Designing a minibinder against a putative nitroreductase

The surface our binder covers is a helical stretch of exposed greasy and charged side chains, flanked by loops. It belongs to a bacterial protein with a putative nitroreductase TM1586 domain.

Here is the target: MDIPFSRWHPAIERRRSRRHFDSNLPIPPETLATLDRVCNQFAPFPHARSRLVTESAESVFKGVVGSYGKVKGAPAFIAFIGDMDDPFVQEEVGYTGEGIILEATALGLNTCWVAGFFRRETVASLIDVSDKEQVLAVTPVGYAQQSESWEEKLMSRFGRSHNRLPLSKLVRGLPGEKWPDWVNVSLEAARLAPSAGNRQPWGFEVQEDGITVFVRTGGPEFNVSKRLDCGIVMLHLEVAAADCGRRGQWEFLPSPQVGKFKMYSQSVLSALTQWGR

And here is the starting binder: NDDPELARKFDRRMRKLLEYVKEHAEDPEDIEQAVTIVEILIMGLEIQIGGPTINVITEEQYEDVVDALEELIDEPELSPVVKQAIREVLAN

This is the structural model for those sequences.
Amino acid sequence: MDIPFSRWHPAIERRRSRRHFDSNLPIPPETLATLDRVCNQFAPFPHARSRLVTESAESVFKGVVGSYGKVKGAPAFIAFIGDMDDPFVQEEVGYTGEGIILEATALGLNTCWVAGFFRRETVASLIDVSDKEQVLAVTPVGYAQQSESWEEKLMSRFGRSHNRLPLSKLVRGLPGEKWPDWVNVSLEAARLAPSAGNRQPWGFEVQEDGITVFVRTGGPEFNVSKRLDCGIVMLHLEVAAADCGRRGQWEFLPSPQVGKFKMYSQSVLSALTQWGR
Amino acid sequence: NDDPELARKFDRRMRKLLEYVKEHAEDPEDIEQAVTIVEILIMGLEIQIGGPTINVITEEQYEDVVDALEELIDEPELSPVVKQAIREVLAN
């Protein structure tokens, strides 16, 4: 499945982390079927996969209190599964999972990345995972309650849900006056990505042939890899670049870098268009 | 503006909040709410200082915590036991 950039780019601005869902508002079956199809078809990496589960969502979150409060009332959830033999599993799961979250957002659903505080063994019992696989994160899926919860209000007061660092604190390399328009649009979309604790651990190096994502922050990861957060931001960046007509691919890089978005040459773009890929 | 005494005061207030709710809880929700409040405040400060140990905080960071706790007293979904624990902690 190709990135549906015209659907997902507007969803970047609408996406919010929501934890309290209206259990009286079921997800329409047609909406579930669309989301399930995207979970199965958006698999850009063979070692990262997604599974929609429409049962037992409460059992995944029940009795778990962690970062930013308890998830309540969701009728469904999505599991993000990685093959732990893959050295890039974290960024691949973050990238793939954010695509699914942007599709859910485009369908009018609410979500929340949950990577550190959920019942991992309960999720593993509801889906088929191999011995080498692990559920790295989940998201509840549903319609959020109309007003923010007191937990959401408390997090917003500390700037943990909505505040984003300015690009001037995140970007190095080519100065902004030298950026083609797609670079600014892409970095603005990247800056809106969710992260564990809204920690925004990413940085961007702008070069003439692409943009490198790296882990900018030091300090602890709190049981959630910063490379997973960087995978989320990689998807945001690529969605916006594609909406500007800029196609490319990611080259994974060793720590402290994560990956470089390299634009396709004109000859590669012509071949991809001709083959229908 | 860093002050290790403010960090110790923050720690003492968080412990007192949890102890008060543990002692006076009428419902498991009371304990759940108190733990959630403390975890949000701790994580917020840990991210701001870049580490898992809150050894020093600024006066501004401490005032943000106090202001956040004061706002919670007015939340209609927060239990009366937790609101009273907040009042007791802020009274010191």

The binder's second helix lies across the target's Trp150, Leu154 and Phe158, with its third helix alongside. Every structure and binding verdict here is computed, with no experiment behind it. Each candidate adds mutations to the baseline, the best design so far, and every mutated residue is the binder's.

Once phenylalanine is in place of Ile47, serine in place of Gly51 and glutamate in place of Asp64, predicted affinity is higher. On the second helix, position 47 leaves the target's Arg160 for Gly197 and Phe222, where a ring plausibly suits the aromatic neighbour. Ser51 grazes that same Phe222, and Glu64 settles against the target's Phe158. We cannot divide the credit, and all three enter the baseline.

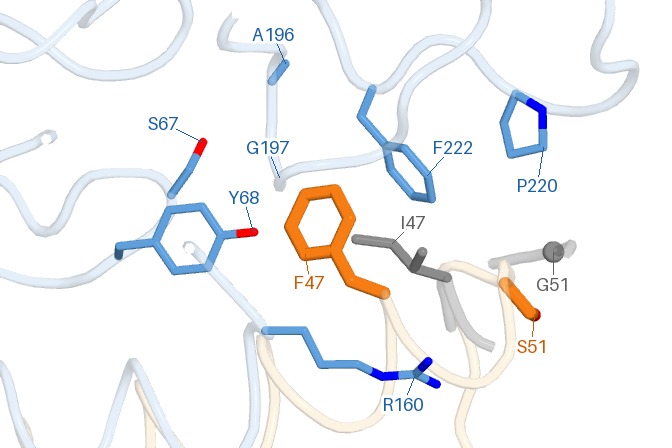
Phenylalanine in place of Ile47 and serine in place of Gly51 near the target's Gly197 and Phe222, with old side chains gray, new ones orange and target residues blue. Dashes in these pictures mark polar contacts in a single prediction; some don't hold up in repeat predictions, and the text doesn't count them.

As a result of aspartate in place of Glu64, serine in place of Asp67 and aspartate in place of Glu75, computed affinity decreases. Asp64 gains a salt bridge to the target's Arg160, and Asp75 keeps its predecessor's contacts. But Ser67 offers the target's Arg157 only a hydrogen bond where there was a salt bridge, and the binder shifts. Losing that charge pair may contribute.

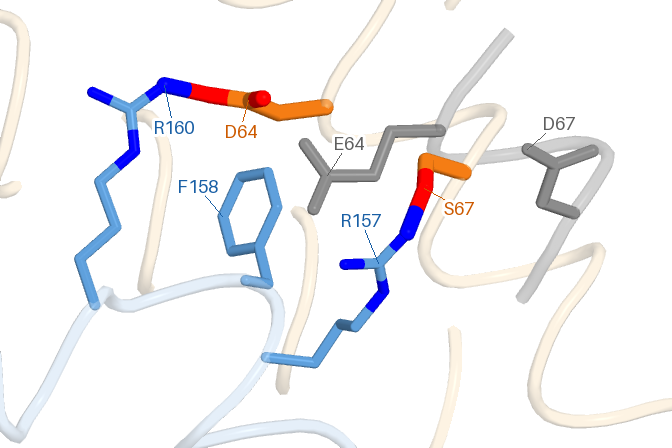
Aspartate in place of Glu64 and serine in place of Asp67, with the target's Arg157, Phe158 and Arg160.

We evaluate glutamate in place of Ala68, which neither helps nor hurts predicted binding. From the third helix, it reaches the target's Leu154 and pairs with Arg157, while the binder's Glu71 loses its own bridge to that arginine. This looks like an even trade, and the baseline stays.

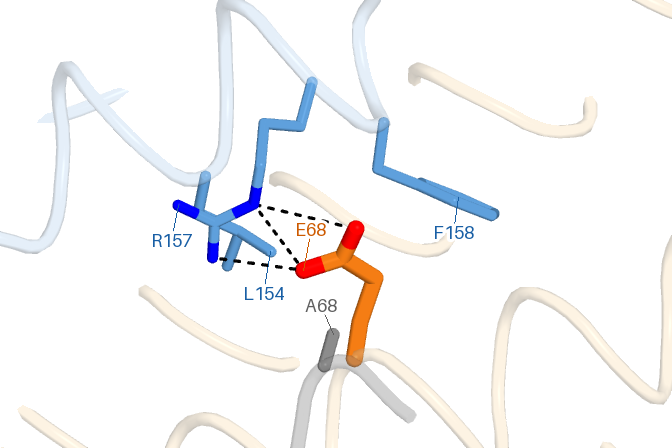
Glutamate in place of Ala68, with the target's Leu154, Arg157 and Phe158.

If the binder is given lysine in place of Arg13, serine in place of Thr36, threonine in place of Phe47 and arginine in place of Gln48, it is expected to bind worse. Position 13 is off the interface, Ser36 still meets the target's Trp150, and Arg48 preserves a hydrogen bond to the backbone of the target's Phe158. Suspicion falls on little Thr47, which loses the target's Phe222 and only brushes Gly197.

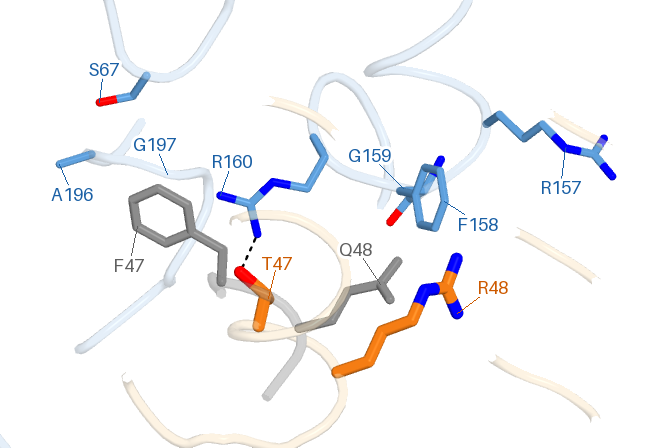
Threonine in place of Phe47 and arginine in place of Gln48, with the target's Phe158 and Gly197.

When introduced together, leucine in place of Phe47, lysine in place of Glu64 and glutamine in place of Glu75 impair modelled binding. Leu47 keeps the ring's partners, but Lys64 loosens from the target's Phe158, and neutral Gln75 loses the salt bridge to the target's Lys153. Removing acids beside this basic patch may be the cost.

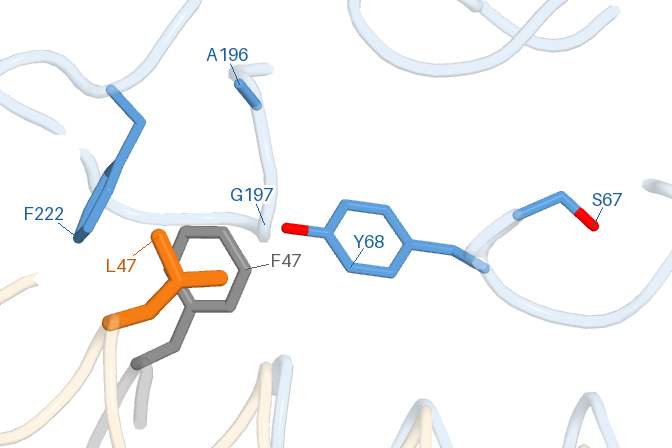
Leucine in place of Phe47, with the target's Gly197 and Phe222.

With aspartate in place of Glu32, isoleucine in place of Leu41 and leucine in place of Glu64, predicted affinity is about unchanged. Asp32 keeps the bridge to the target's Lys70, while Ile41 and Leu64 stay against its Phe158, adding Leu154 and Arg157 respectively. These extra contacts bring no evident gain, and we keep the baseline.

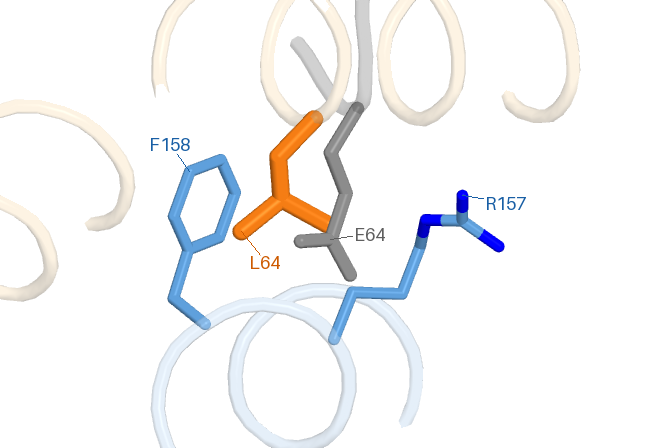
Leucine in place of Glu64, with the target's Arg157 and Phe158.

As a result of methionine in place of Ile40, phenylalanine in place of Glu64 and isoleucine in place of Leu78, expected affinity falls sharply. No reliable complex emerges, so we have only the old contacts to read. Ile40 sits among the target's Glu151, Leu154 and Met155, while the other two meet its Phe158 and Trp150. Perhaps the central site cannot accommodate a longer chain.

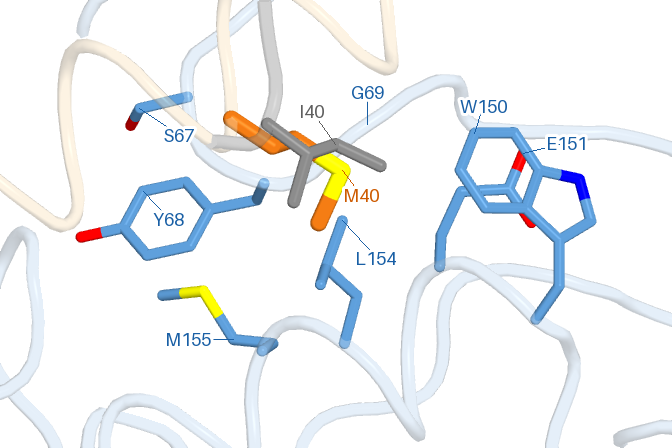
Methionine in place of Ile40, with the target's Glu151, Leu154 and Met155.

Next we evaluate glutamate in place of Asp3, methionine in place of Ile37 and threonine in place of Gly44, which help predicted binding. Position 3 makes no lasting contact, and Met37 stays on the target's Trp150. Where glycine only skimmed the target's Phe158, Thr44 rests against it and Gly159 and hydrogen-bonds to the target's Tyr68. Filling that space is the likeliest explanation, though it is not isolated. All three are carried forward.

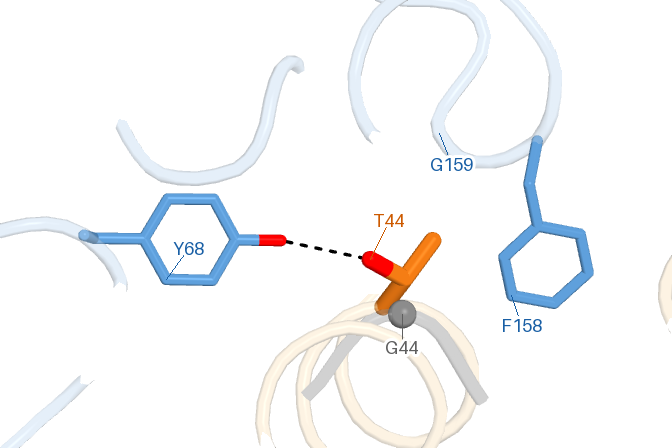
Threonine in place of Gly44, with the target's Tyr68, Phe158 and Gly159.

Given asparagine in place of Ile40, tyrosine in place of Glu71 and tryptophan in place of Leu72, the binder is predicted to bind far worse. Its placement becomes uncertain. The mutations put a polar amide in the greasy central site, remove an acid paired with the target's Arg157, and add bulk beside its Trp150 and Leu154. Any could be responsible.

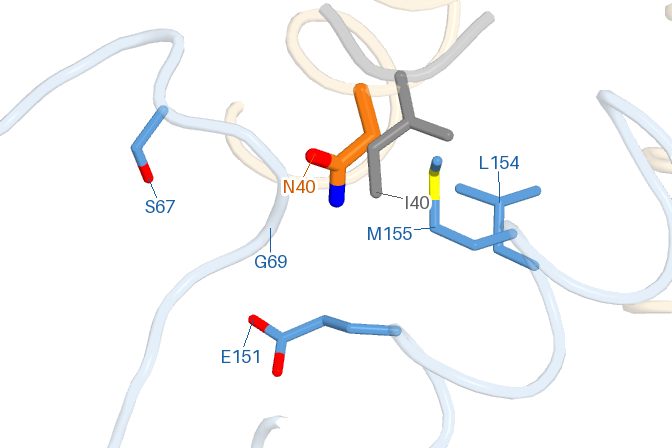
Asparagine in place of Ile40, with the target's Glu151, Leu154 and Met155.

When introduced alone, glutamate in place of Gly50 improves modelled binding. This loop position already grazes the target's Gly219 and Pro220, and now also brushes Thr217 and Phe222. Such light contacts do not really explain the gain, but Glu50 joins the baseline.

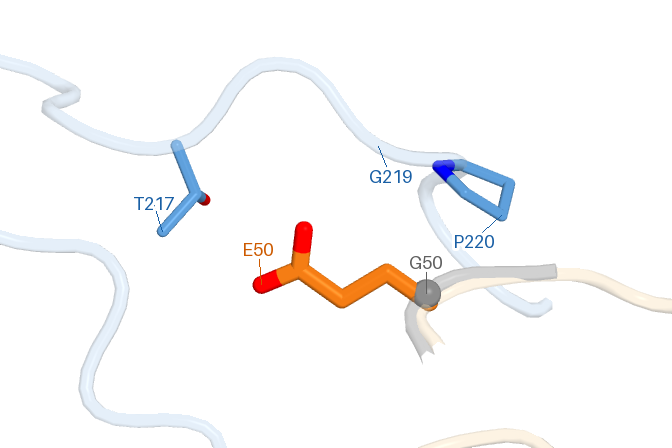
Glutamate in place of Gly50, with the target's Thr217, Gly219 and Pro220.

Once we have arginine in place of Asp11, glycine in place of Glu39, glutamate in place of Pro52 and isoleucine in place of Glu71, computed affinity is much the same. Position 11 is outside the interface, and position 39 has little contact to lose. Glu52 sits more firmly against the target's Pro220 and Phe222, while Ile71 trades a salt bridge for nonpolar contact with the target's Arg157. None is kept.

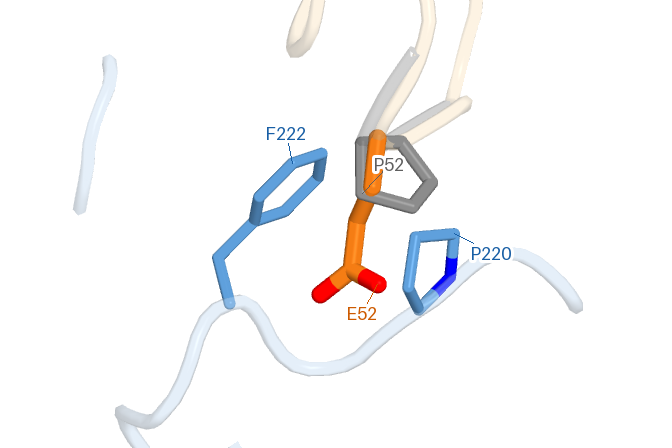
Glutamate in place of Pro52, with the target's Pro220 and Phe222.

As a result of valine in place of Ile40, asparagine in place of Leu41 and valine in place of Phe47, predicted affinity drops steeply. There is no trustworthy docking to inspect. The original residues cover the target's Leu154, Met155, Phe158 and Phe222, so shrinking two and making another polar probably strips away too much hydrophobic contact.

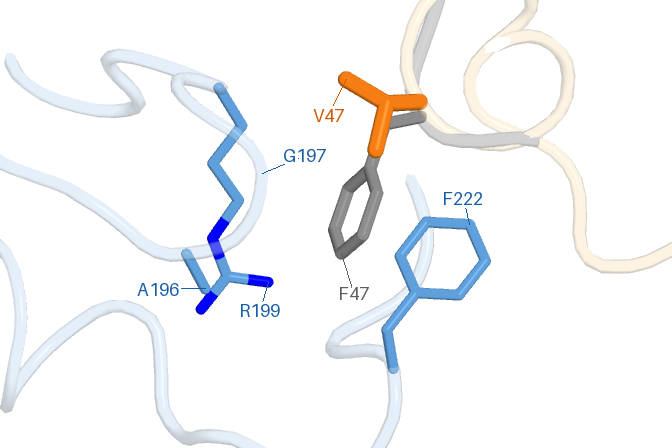
Valine in place of Phe47, laid onto the baseline's pose, with the target's Ala196, Gly197, Arg199 and Phe222.

We evaluate arginine in place of Leu45, which hurts predicted binding badly. Leucine lies against the target's Phe158, whereas arginine leaves that ring and grazes the target's Arg160, a like charge. The binder's Thr44 also loses its hydrogen bond to the target's Tyr68. This lone mutation suggests that position 45 needs a nonpolar side chain.

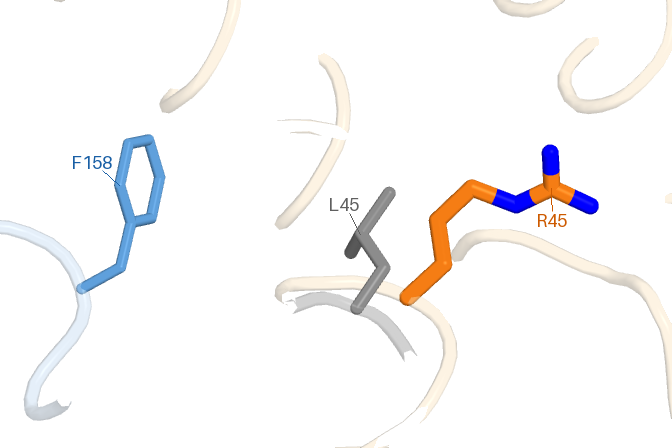
Arginine in place of Leu45, with the target's Phe158.

If the binder is given serine in place of Thr36, it is expected to bind about equally well. Serine stays against the target's Trp150 and adds a hydrogen bond to Glu151. Threonine's methyl seems dispensable, so this mutation probably did not cause the earlier loss in which it took part. The baseline stands.

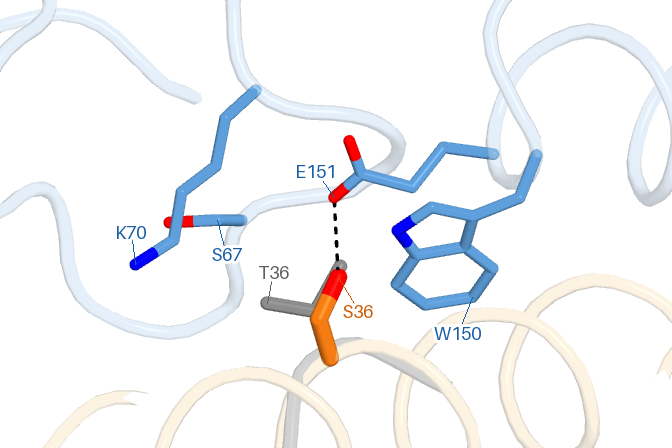
Serine in place of Thr36, with the target's Trp150 and Glu151.

When introduced by itself, glycine in place of Glu39 has no real effect on modelled binding. In this baseline the glutamate only skims the target's Gly66 and Ser67, so losing that contact apparently costs little. We retain Glu39.

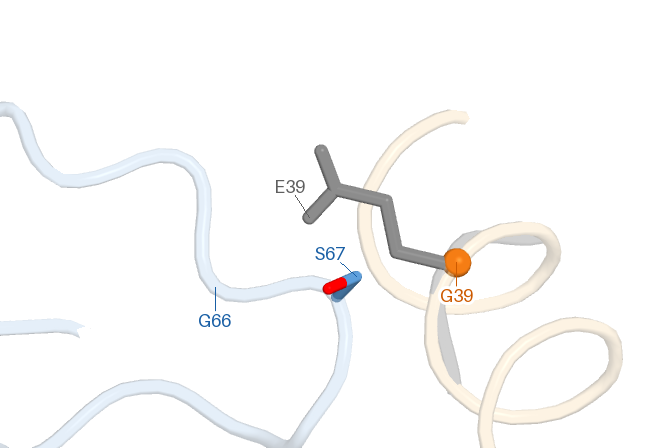
Glycine in place of Glu39, with the target's Gly66 and Ser67.

With lysine in place of Glu46, glutamate in place of Ala68, isoleucine in place of Glu71 and leucine in place of Ile73, predicted affinity rises. Lys46 stays against the target's Phe222, and position 73 remains off the interface. Glu68 lies against the target's Leu154 and Phe158 and takes over the bridge to Arg157, while Ile71 leans on that arginine. Glu68 alone was neutral earlier, so removing a competing acid may matter, but the other mutations could contribute. All four are adopted.

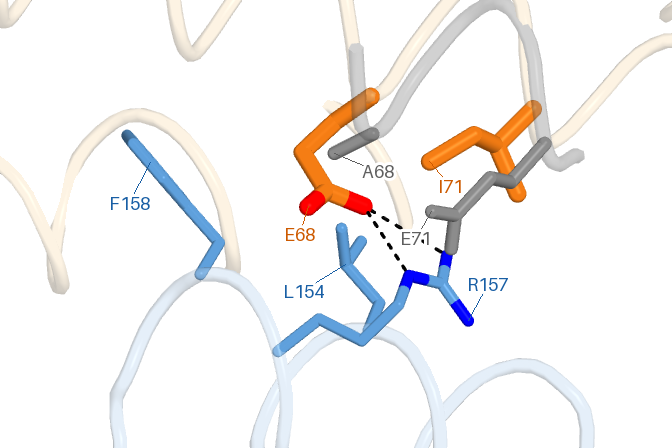
Glutamate in place of Ala68 and isoleucine in place of Glu71, with the target's Leu154, Arg157 and Phe158.

As a result of methionine in place of Glu39, phenylalanine in place of Met43 and proline in place of Val65, computed affinity decreases greatly. Met39 loses a hydrogen bond to the backbone of the target's Gly66, though glycine was tolerated at that position. Phe43 leaves the target's Tyr68 for Phe117. Pro65 still meets the target's Phe158, but proline may distort the third helix. The latter two are the stronger suspects.

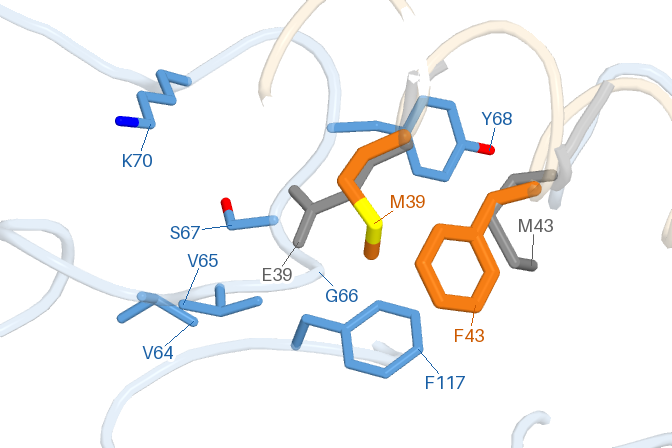
Methionine in place of Glu39 and phenylalanine in place of Met43, with the target's Gly66, Tyr68 and Phe117.

The best design is therefore the baseline that introduced Lys46, Glu68, Ile71 and Leu73, predicted to bind far better than the start, with a confidently modelled interface: NDEPELARKFDRRMRKLLEYVKEHAEDPEDIEQAVTMVEILIMTLKFQIESPTINVITEEQYEEVVDELEILLDEPELSPVVKQAIREVLAN

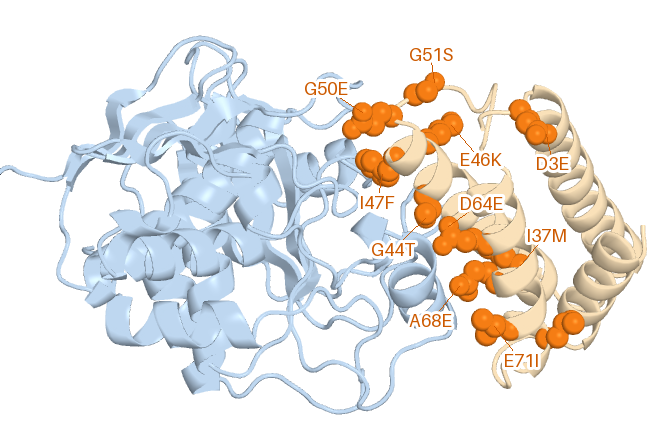
The final complex, with the target pale blue, the binder pale orange and side chains that differ from the start as orange spheres.

So what does this target want? The predictions favor a hydrophobic stripe on the binder's second helix: Met37 against the target's Trp150, Ile40 against Leu154 and Met155, and Leu41 and Leu45 against Phe158. They favor the binder's small, polar Thr44 and its Met43 beside the target's Tyr68, and an aromatic at binder position 47 against the target's Gly197 and Phe222. Around this core, they favor acids at binder positions 64, 68 and 75, facing the target's Arg160, Arg157 and Lys153, plus glutamate at position 50. Binder positions 36 and 39 tolerate smaller residues.

The clearest thing to avoid is arginine at binder position 45. The predictions also discourage replacing the binder's Ile40, shrinking its Phe47 or putting proline in its third helix, although those mutations were only ever tried in combination with others.